Redesigning a nanobody against an anti-sigma factor antagonist

The target was an anti-sigma factor antagonist from the bacterial family Streptomycetaceae. The site addressed was a mostly helical surface that mixed nonpolar, polar and charged side chains.

Target sequence: MSPYLRTRTIDGCVVAELSGEIDIVAAMEITPPLDALTRAPGPGLVVDLEPVDFIDCSGLSVLCRVRSRVRGNGGQVQFVCSRPPTLKVLRATGLLNAFRPVPSVYEALARIGRP

Starting nanobody (VHH): QVQLVESGGGLVQAGGSLRLSCAASGLTFSDYIMAWFRRAPGKEREFVAAILDSLGRTYYADSVKGRFTISRDHAKNTVSLQMNSLRPEDTAVYYCAARGVDVIGGKVFLLTEHYWGQGTRVTVSA

Here is the predicted structure of the unmutated complex.
């Protein structure tokens, strides 16, 4: 399996955990499985960025694609990130307000399913 | 219309070589990252190699580094994958893919455009 992406189910929601350096190679590797997870409507998706050591614009493009696909299906997506370097990248690229990351998977799960 | 047609698959013994080709039409290579993916029986599709023409860069999955080489031929409008030192675990259907890309200030953004070929089967016997 990919060293960059691990998925699990918690309380009926899929948690997609990204790890390591999310550059073009990682972005290309994780796109097909993330497309599969977002192909059809689902209860909710948590994208956990906490294990990410580095992410560039190709990796951010994958995150934007995931968000767009989930929202296009009427679903909910929540992003998890508390690490300052990754938050700085999100701020510098104008994605912080769109992603509205929360500091933990627990908080992300609590937001999913709220009206 | 973008069309990707793979060729070159077949049966080969372990240690052997094959060269896959992808004929691409309806696209300008500088607007795309061209890639090879593969899907082994019972497994998910995985990345193999990519070439980003606009920056002159190539990328490889760790499992194929040193054995596979991606290249392109502008005159023939093709992308090739030279596969050397083949192993049984390289057995898969190999797909050519084109992903829209925008390069701004040296930064690579992956766009929504995503095209796949139909695949070519590679079987590596022990």
């Amino acid at each position: 399996m990919s060293p960059y992406l691990r998925t699990r189910t918690i309380d009926g929601c899929v948690v997609a955990e990204l790890s390591g350096e999310i550059d073009i190679v990682a972005a290309m590797e994780i796109t097909p499985p993330l497309d599969a997870l977002t192909r059809a409507p689902g209860p909710g998706l948590v994208v956990d960025l906490e294990p990410v050591d580095f992410i560039d614009c190709s990796g951010l493009s994958v995150l934007c694609r995931v968000r767009s696909r989930v929202r296009g299906n009427g679903g909910q997506v929540q992003f998890v990130c508390s690490r300052p370097p990754t938050l700085k990248v999100l701020r510098a690229t104008g994605l912080l307000n769109a992603f509205r990351p929360v500091p933990s998977v627990y908080e992300a799960l609590a937001r999913i399913g709220r009206p | 219309q973008v069309q990707l047609v793979e060729s070159g698959g077949g049966l080969v013994q372990a240690g052997g070589s094959l060269r896959l080709s992808c004929a691409a039409s309806g696209l300008t290579f500088s607007d795309y990252i061209m890639a090879w993916f593969r899907r082994a029986p019972g497994k998910e599709r995985e990345f193999v190699a990519a070439i980003l023409d606009s920056l002159g860069r190539t990328y490889y999955a760790d499992s194929v580094k040193g054995r596979f080489t991606i290249s392109r031929d502008h005159a023939k409008n093709t992308v090739s994958l030279q596969m050397n030192s083949l192993r049984p675990e390289d057995t898969a259907v190999y797909y050519c893919a084109a992903r829209g890309v925008d390069v701004i200030g040296g930064k690579v953004f992956l766009l929504t455009e995503h095209y796949w070929g139909q695949g070519t089967r590679v079987t590596v016997s022990a």

Numbering ran sequentially along each chain and followed no antibody scheme. Initially, the nanobody's framework and its CDR1 and CDR2 loops covered target Ile24, Val25, Met28, Glu29 and Pro32, while CDR3 reached Cys57, Ser58 and Ser61. Each round tested one or more swaps against the parent sequence, the best design up to that point. Every structure here, and every gain, loss or tie, was estimated by computer rather than measured.

Round 1. Thr112→Asp replaced a CDR3 residue that only grazed target Arg65. The calculation favored the swap, and it entered the parent sequence. Asp112 formed a salt bridge and a backbone hydrogen bond with Arg65, so pairing opposite charges probably explained the gain.

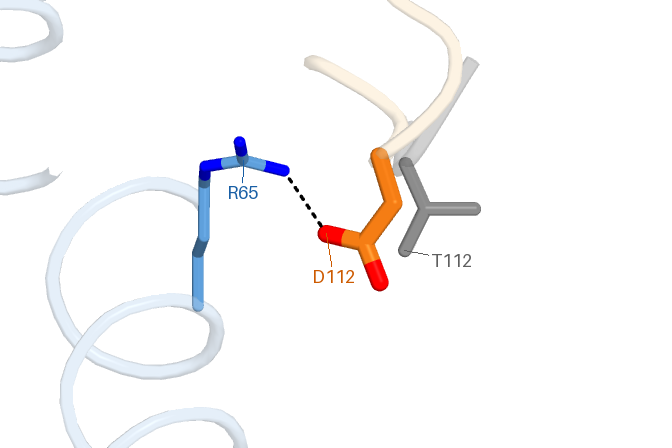
Thr112→Asp, with the old side chain in gray, the new one in orange and target Arg65 in blue. In every panel, a dashed line is a polar contact in that particular model; the text goes by what most predictions agree on, which may be fewer bonds.

Round 2. Leu110→Asn altered a CDR3 residue that rested against target Ser58 and Ser61, with a backbone hydrogen bond to the latter. It was strongly disfavored and was dropped. No reliable binding pose emerged, which suggested that a polar amide could not stand in for leucine's similarly sized hydrocarbon.

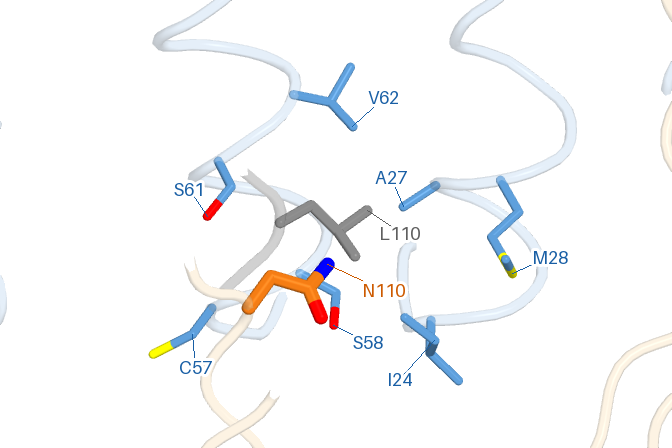
Leu110→Asn amid target residues including Ala27, Ser58 and Ser61.

Round 3. Phe109→Gly removed a CDR3 ring that lay against target Cys57. The calculation heavily disfavored this, and phenylalanine stayed. Glycine only brushed Cys57 and Ser61, although binder Val108 gained a backbone hydrogen bond to Ser58. Lost packing and a floppier loop were the likely costs.

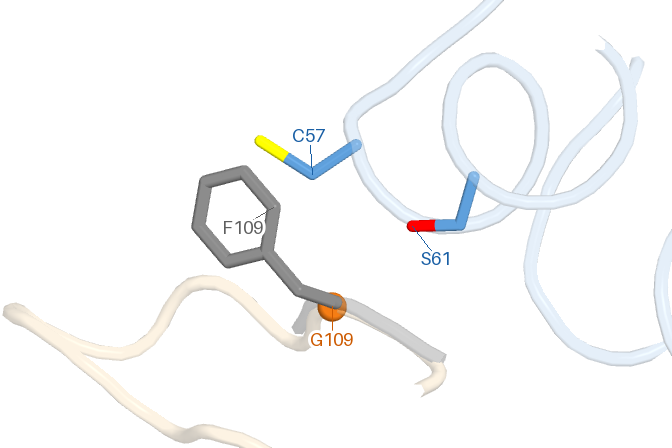
Phe109→Gly with target Cys57 and Ser61.

Round 4. Lys107→Arg exchanged one positive side chain for another where CDR3 touched target Cys57. The calculation was essentially indifferent, so lysine remained. Arginine made the same contact, apparently finding no use for its extra hydrogen-bond donors.

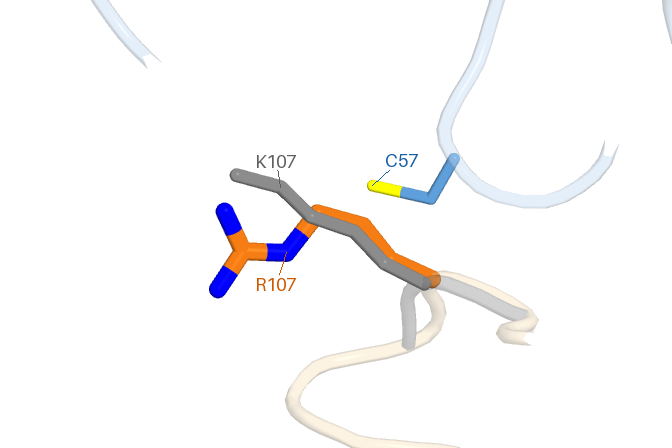
Lys107→Arg beside target Cys57.

Round 5. Leu110→Ile shifted the branch point of the side chain lying against target Ser58 and Ser61. The swap was disfavored and set aside. Isoleucine kept the backbone bond to Ser61 and contacted Ser58 and Val62. Elsewhere, binder Phe109 reached Ser61, and binder Arg99 traded a hydrogen bond to target Thr31 for a salt bridge with Asp35. Since both isomers are hydrophobic, shape probably mattered too.

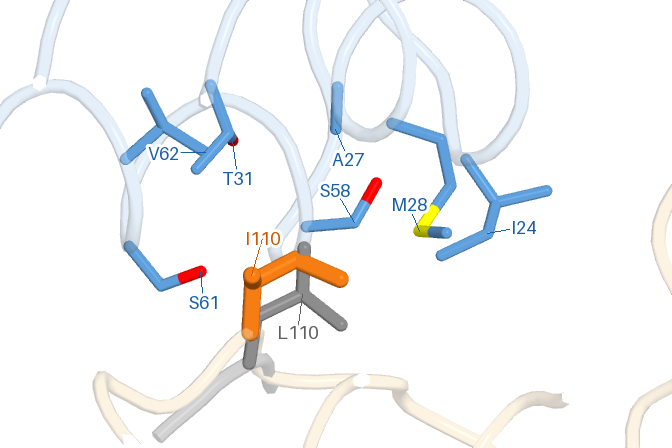
Leu110→Ile amid target residues including Ser58, Ser61 and Val62.

Round 6. Arg99→Phe replaced a CDR3 residue that hydrogen-bonded to target Thr31 and sat near the likewise positive Arg65. Favored by the calculation, it was carried forward. The ring packed against target Met28 and Thr31, while binder Ala35, Phe37 and Leu110 gained contacts with Met28, Glu29 and Ala27, respectively. Relief of charge repulsion and added nonpolar packing may both have helped.

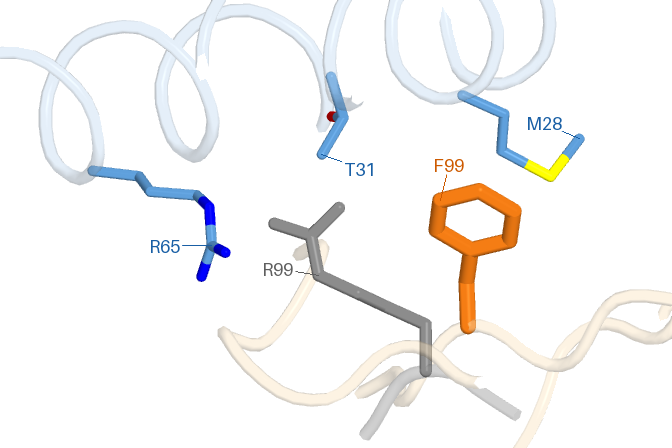
Arg99→Phe with target Met28, Thr31 and Arg65.

Round 7. Lys107→Gln and His114→Tyr came together in CDR3. The lysine had touched target Cys57, while the histidine had contacted Thr31 and hydrogen-bonded to Asp35 and Arg65. The calculation favored the pair, and both joined the parent sequence. Gln107 still met Cys57, and Tyr114 spread across Thr31, Pro32 and Asp35, keeping the bond to Asp35. Binder Val108 gained packing with target Ile24 and a backbone hydrogen bond to Ser58, while binder Phe99 left Thr31. Tyrosine's broader coverage was a plausible cause, but neither swap was tested alone.

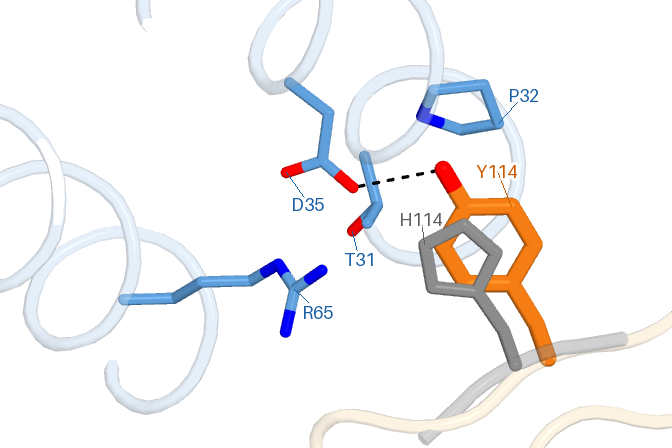
His114→Tyr with target Thr31, Pro32, Asp35 and Arg65.

Round 8. Ile33→Phe enlarged a CDR1 residue touching target Ile24 and Met28, while Tyr114→His changed the ring covering Thr31, Pro32 and Asp35. Together they were strongly disfavored, and neither was kept. Phe33 retained its partners, but His114 lay against only Arg65. Among other shifts, binder Val108 lost the contacts it had just gained. Crowding at 33 or reduced coverage at 114 could have been responsible.

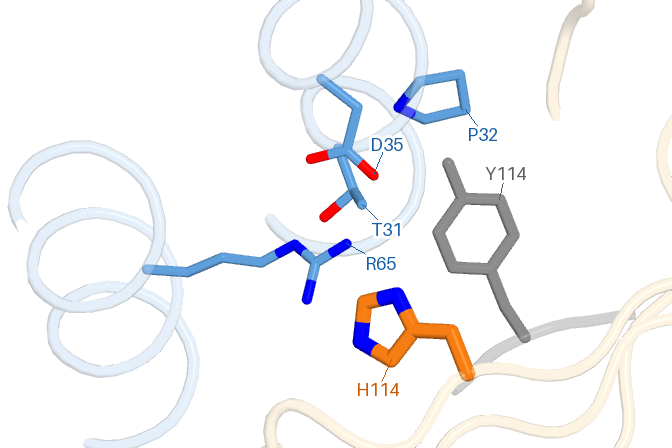
Tyr114→His with target Thr31, Pro32, Asp35 and Arg65.

Round 9. Tyr114→Gly deleted the side chain spanning target Thr31, Pro32 and Asp35. The calculation disfavored it by a wide margin, leaving tyrosine in place. Glycine made no lasting contact, binder Val108 left target Ile24, and binder Asp112 lost its backbone bond to Arg65. The ring therefore seemed to steady CDR3 as well as cover the target.

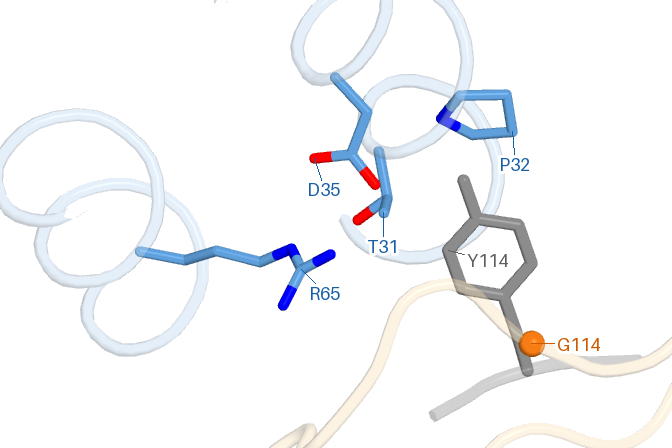
Tyr114→Gly with target Thr31, Pro32, Asp35 and Arg65.

Round 10. Ala50→Val added bulk to a CDR2 residue that scarcely reached target Met28. This was sharply disfavored and discarded. Valine did pack against Met28, and binder Trp116 reached Pro32, but binder Tyr59 lost target Ile24. The larger side chain may have nudged the nanobody out of its fit.

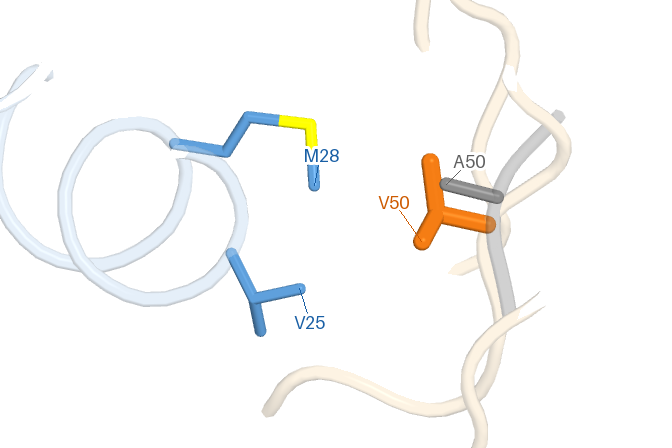
Ala50→Val near target Val25 and Met28.

Round 11. Leu110→Asp put a charge where leucine now touched target Ala27 and kept its backbone bond to Ser61. The calculation strongly favored the parent sequence, which stood. The variant could not be placed on the target with confidence, probably because stripping water from a carboxylate is costly without a positive partner.

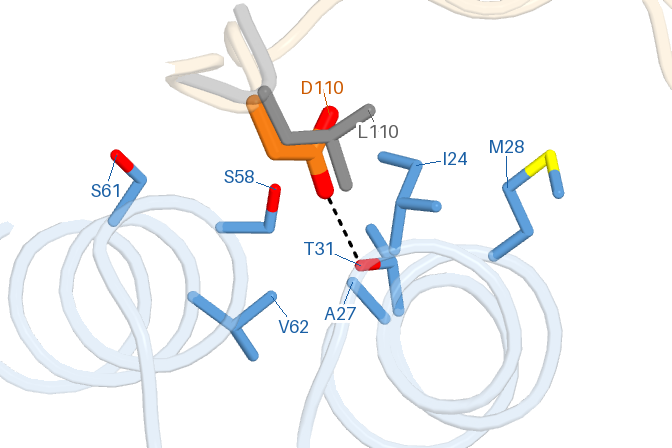
Leu110→Asp amid target residues including Ala27, Ser58 and Ser61.

Round 12. Val108→Met lengthened a CDR3 residue that leaned on target Ile24 and hydrogen-bonded through its backbone to Ser58. Methionine was disfavored and not adopted. It kept Ile24 and the backbone-to-backbone link with Ser58, but the additional bond to that serine vanished, and binder Ile33 lost Ile24. A longer, more flexible chain presumably fitted less neatly.

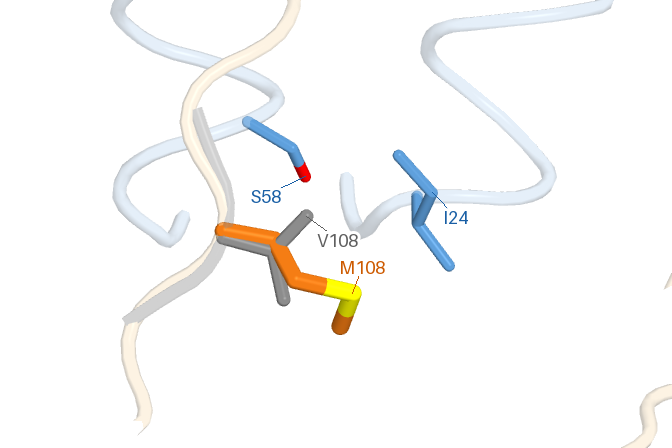
Val108→Met with target Ile24 and Ser58.

Round 13. Val101→Ile and Gln107→Ile changed CDR3 residues that, respectively, skimmed target Ile24 and rested on Cys57. The calculation heavily disfavored the combination, and both were dropped. Their own contacts looked unchanged, yet binder Ile33 and Val108 lost Ile24, and Val108 lost its backbone-to-backbone link with Ser58. The loop may have shifted, though neither swap could be singled out.

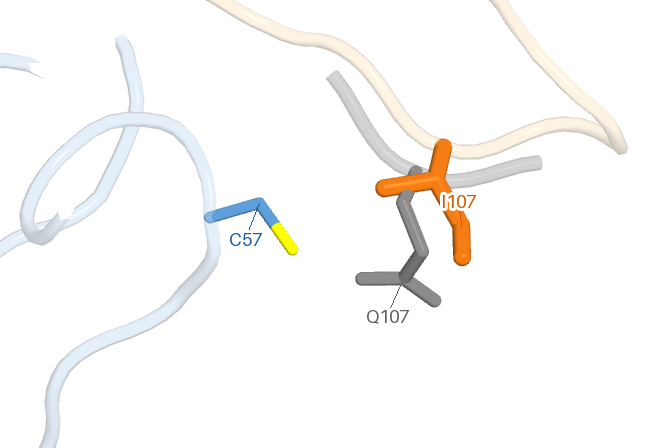
Gln107→Ile beside target Cys57.

Round 14. Ile33→Trp placed the largest side chain where isoleucine met target Ile24 and Met28. Strongly disfavored, it went no further. With no dependable pose, there were no contacts to explain the result, but too little room for the indole ring was a reasonable guess.

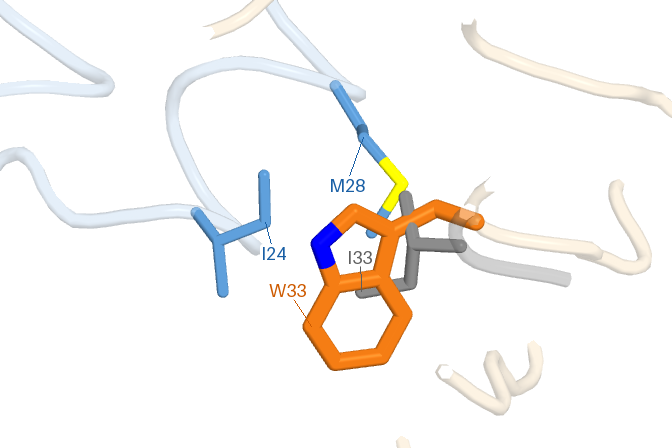
Ile33→Trp with target Ile24 and Met28.

Round 15. Phe109→Ile traded the ring on target Cys57 for a branched hydrocarbon. The calculation disfavored the swap, so the ring stayed. Isoleucine made only glancing contact with Cys57, Ser58 and Ser61. Binder Ile33 also lost target Ile24, and Val108 lost its backbone-to-backbone link with Ser58. Hydrophobicity without the ring's reach appeared insufficient.

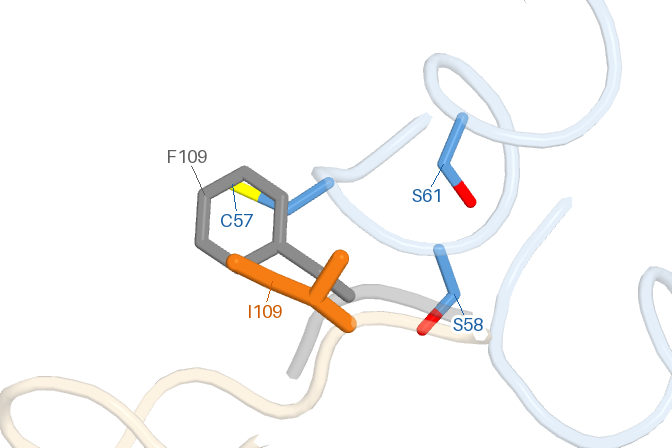
Phe109→Ile with target Cys57, Ser58 and Ser61.

Round 16. Val108→Trp put a bulky ring at the position touching target Ile24 and bonded to Ser58. It was disfavored by a large margin, and valine remained. Tryptophan hardly met Ile24, Cys57 or Ser58, and the backbone bonds disappeared, as though its bulk held the loop away.

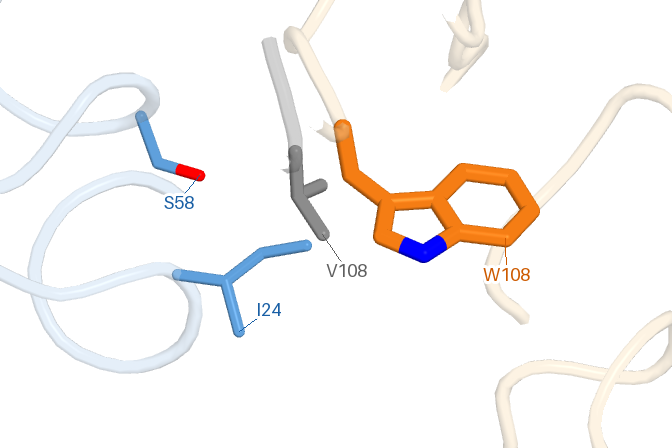
Val108→Trp with target Ile24 and Ser58.

Round 17. Val108→Asn replaced the same valine, next to target Ile24 and Ser58, with a small polar residue. The calculation strongly disfavored it, and the parent sequence was retained. Asparagine preserved the backbone-to-backbone link with Ser58 but lost the additional bond and the Ile24 contact, suggesting that this position needed nonpolar character as well as modest size.

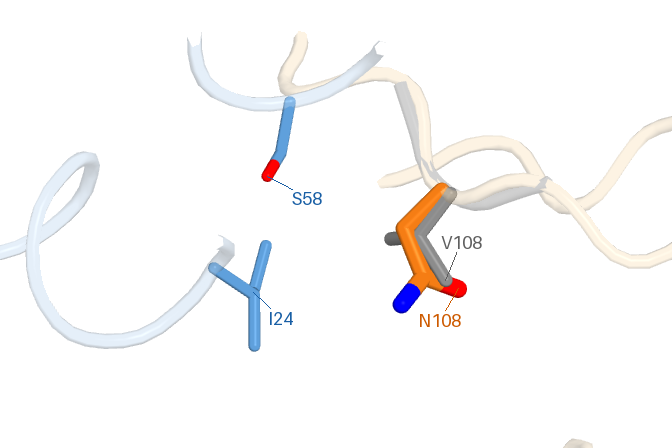
Val108→Asn with target Ile24 and Ser58.

The best design carried Arg99→Phe, Lys107→Gln, Thr112→Asp and His114→Tyr, all in CDR3. The calculation strongly favored it over the start and predicted its interface with confidence.

Final sequence: QVQLVESGGGLVQAGGSLRLSCAASGLTFSDYIMAWFRRAPGKEREFVAAILDSLGRTYYADSVKGRFTISRDHAKNTVSLQMNSLRPEDTAVYYCAAFGVDVIGGQVFLLDEYYWGQGTRVTVSA

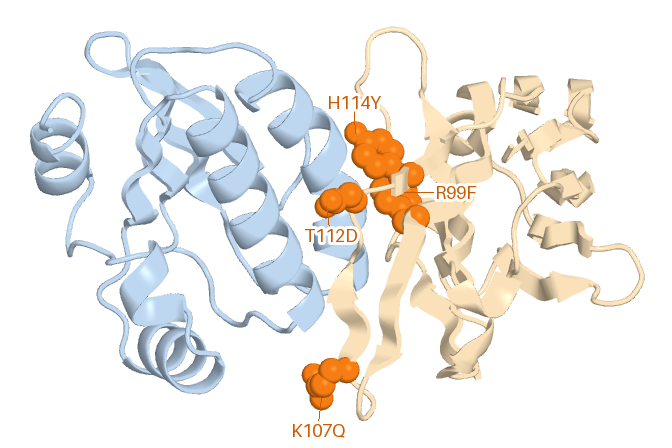
The whole final complex, with the target in pale blue, the binder in pale orange and side chains differing from the start as orange spheres.

Overall, the predictions favored a close-fitting nonpolar cover for target Ile24, Val25 and Met28, supplied by binder Ile33, Ala35, Phe37, Phe47, Tyr59 and Phe99. In CDR3 they favored a compact valine at 108 against Ile24, an aromatic ring at 109 against Cys57 and leucine at 110 against Ala27, with backbone hydrogen bonds to Ser58 and Ser61. They also favored an acid at 112 facing target Arg65, and a design with tyrosine at 114 across Thr31, Pro32 and Asp35. By the same predictions, the things to avoid were extra bulk at binder positions 33, 50 and 108, polar side chains at 108 and 110, a positive charge at 99 near Arg65, and loss of the rings at 109 and 114.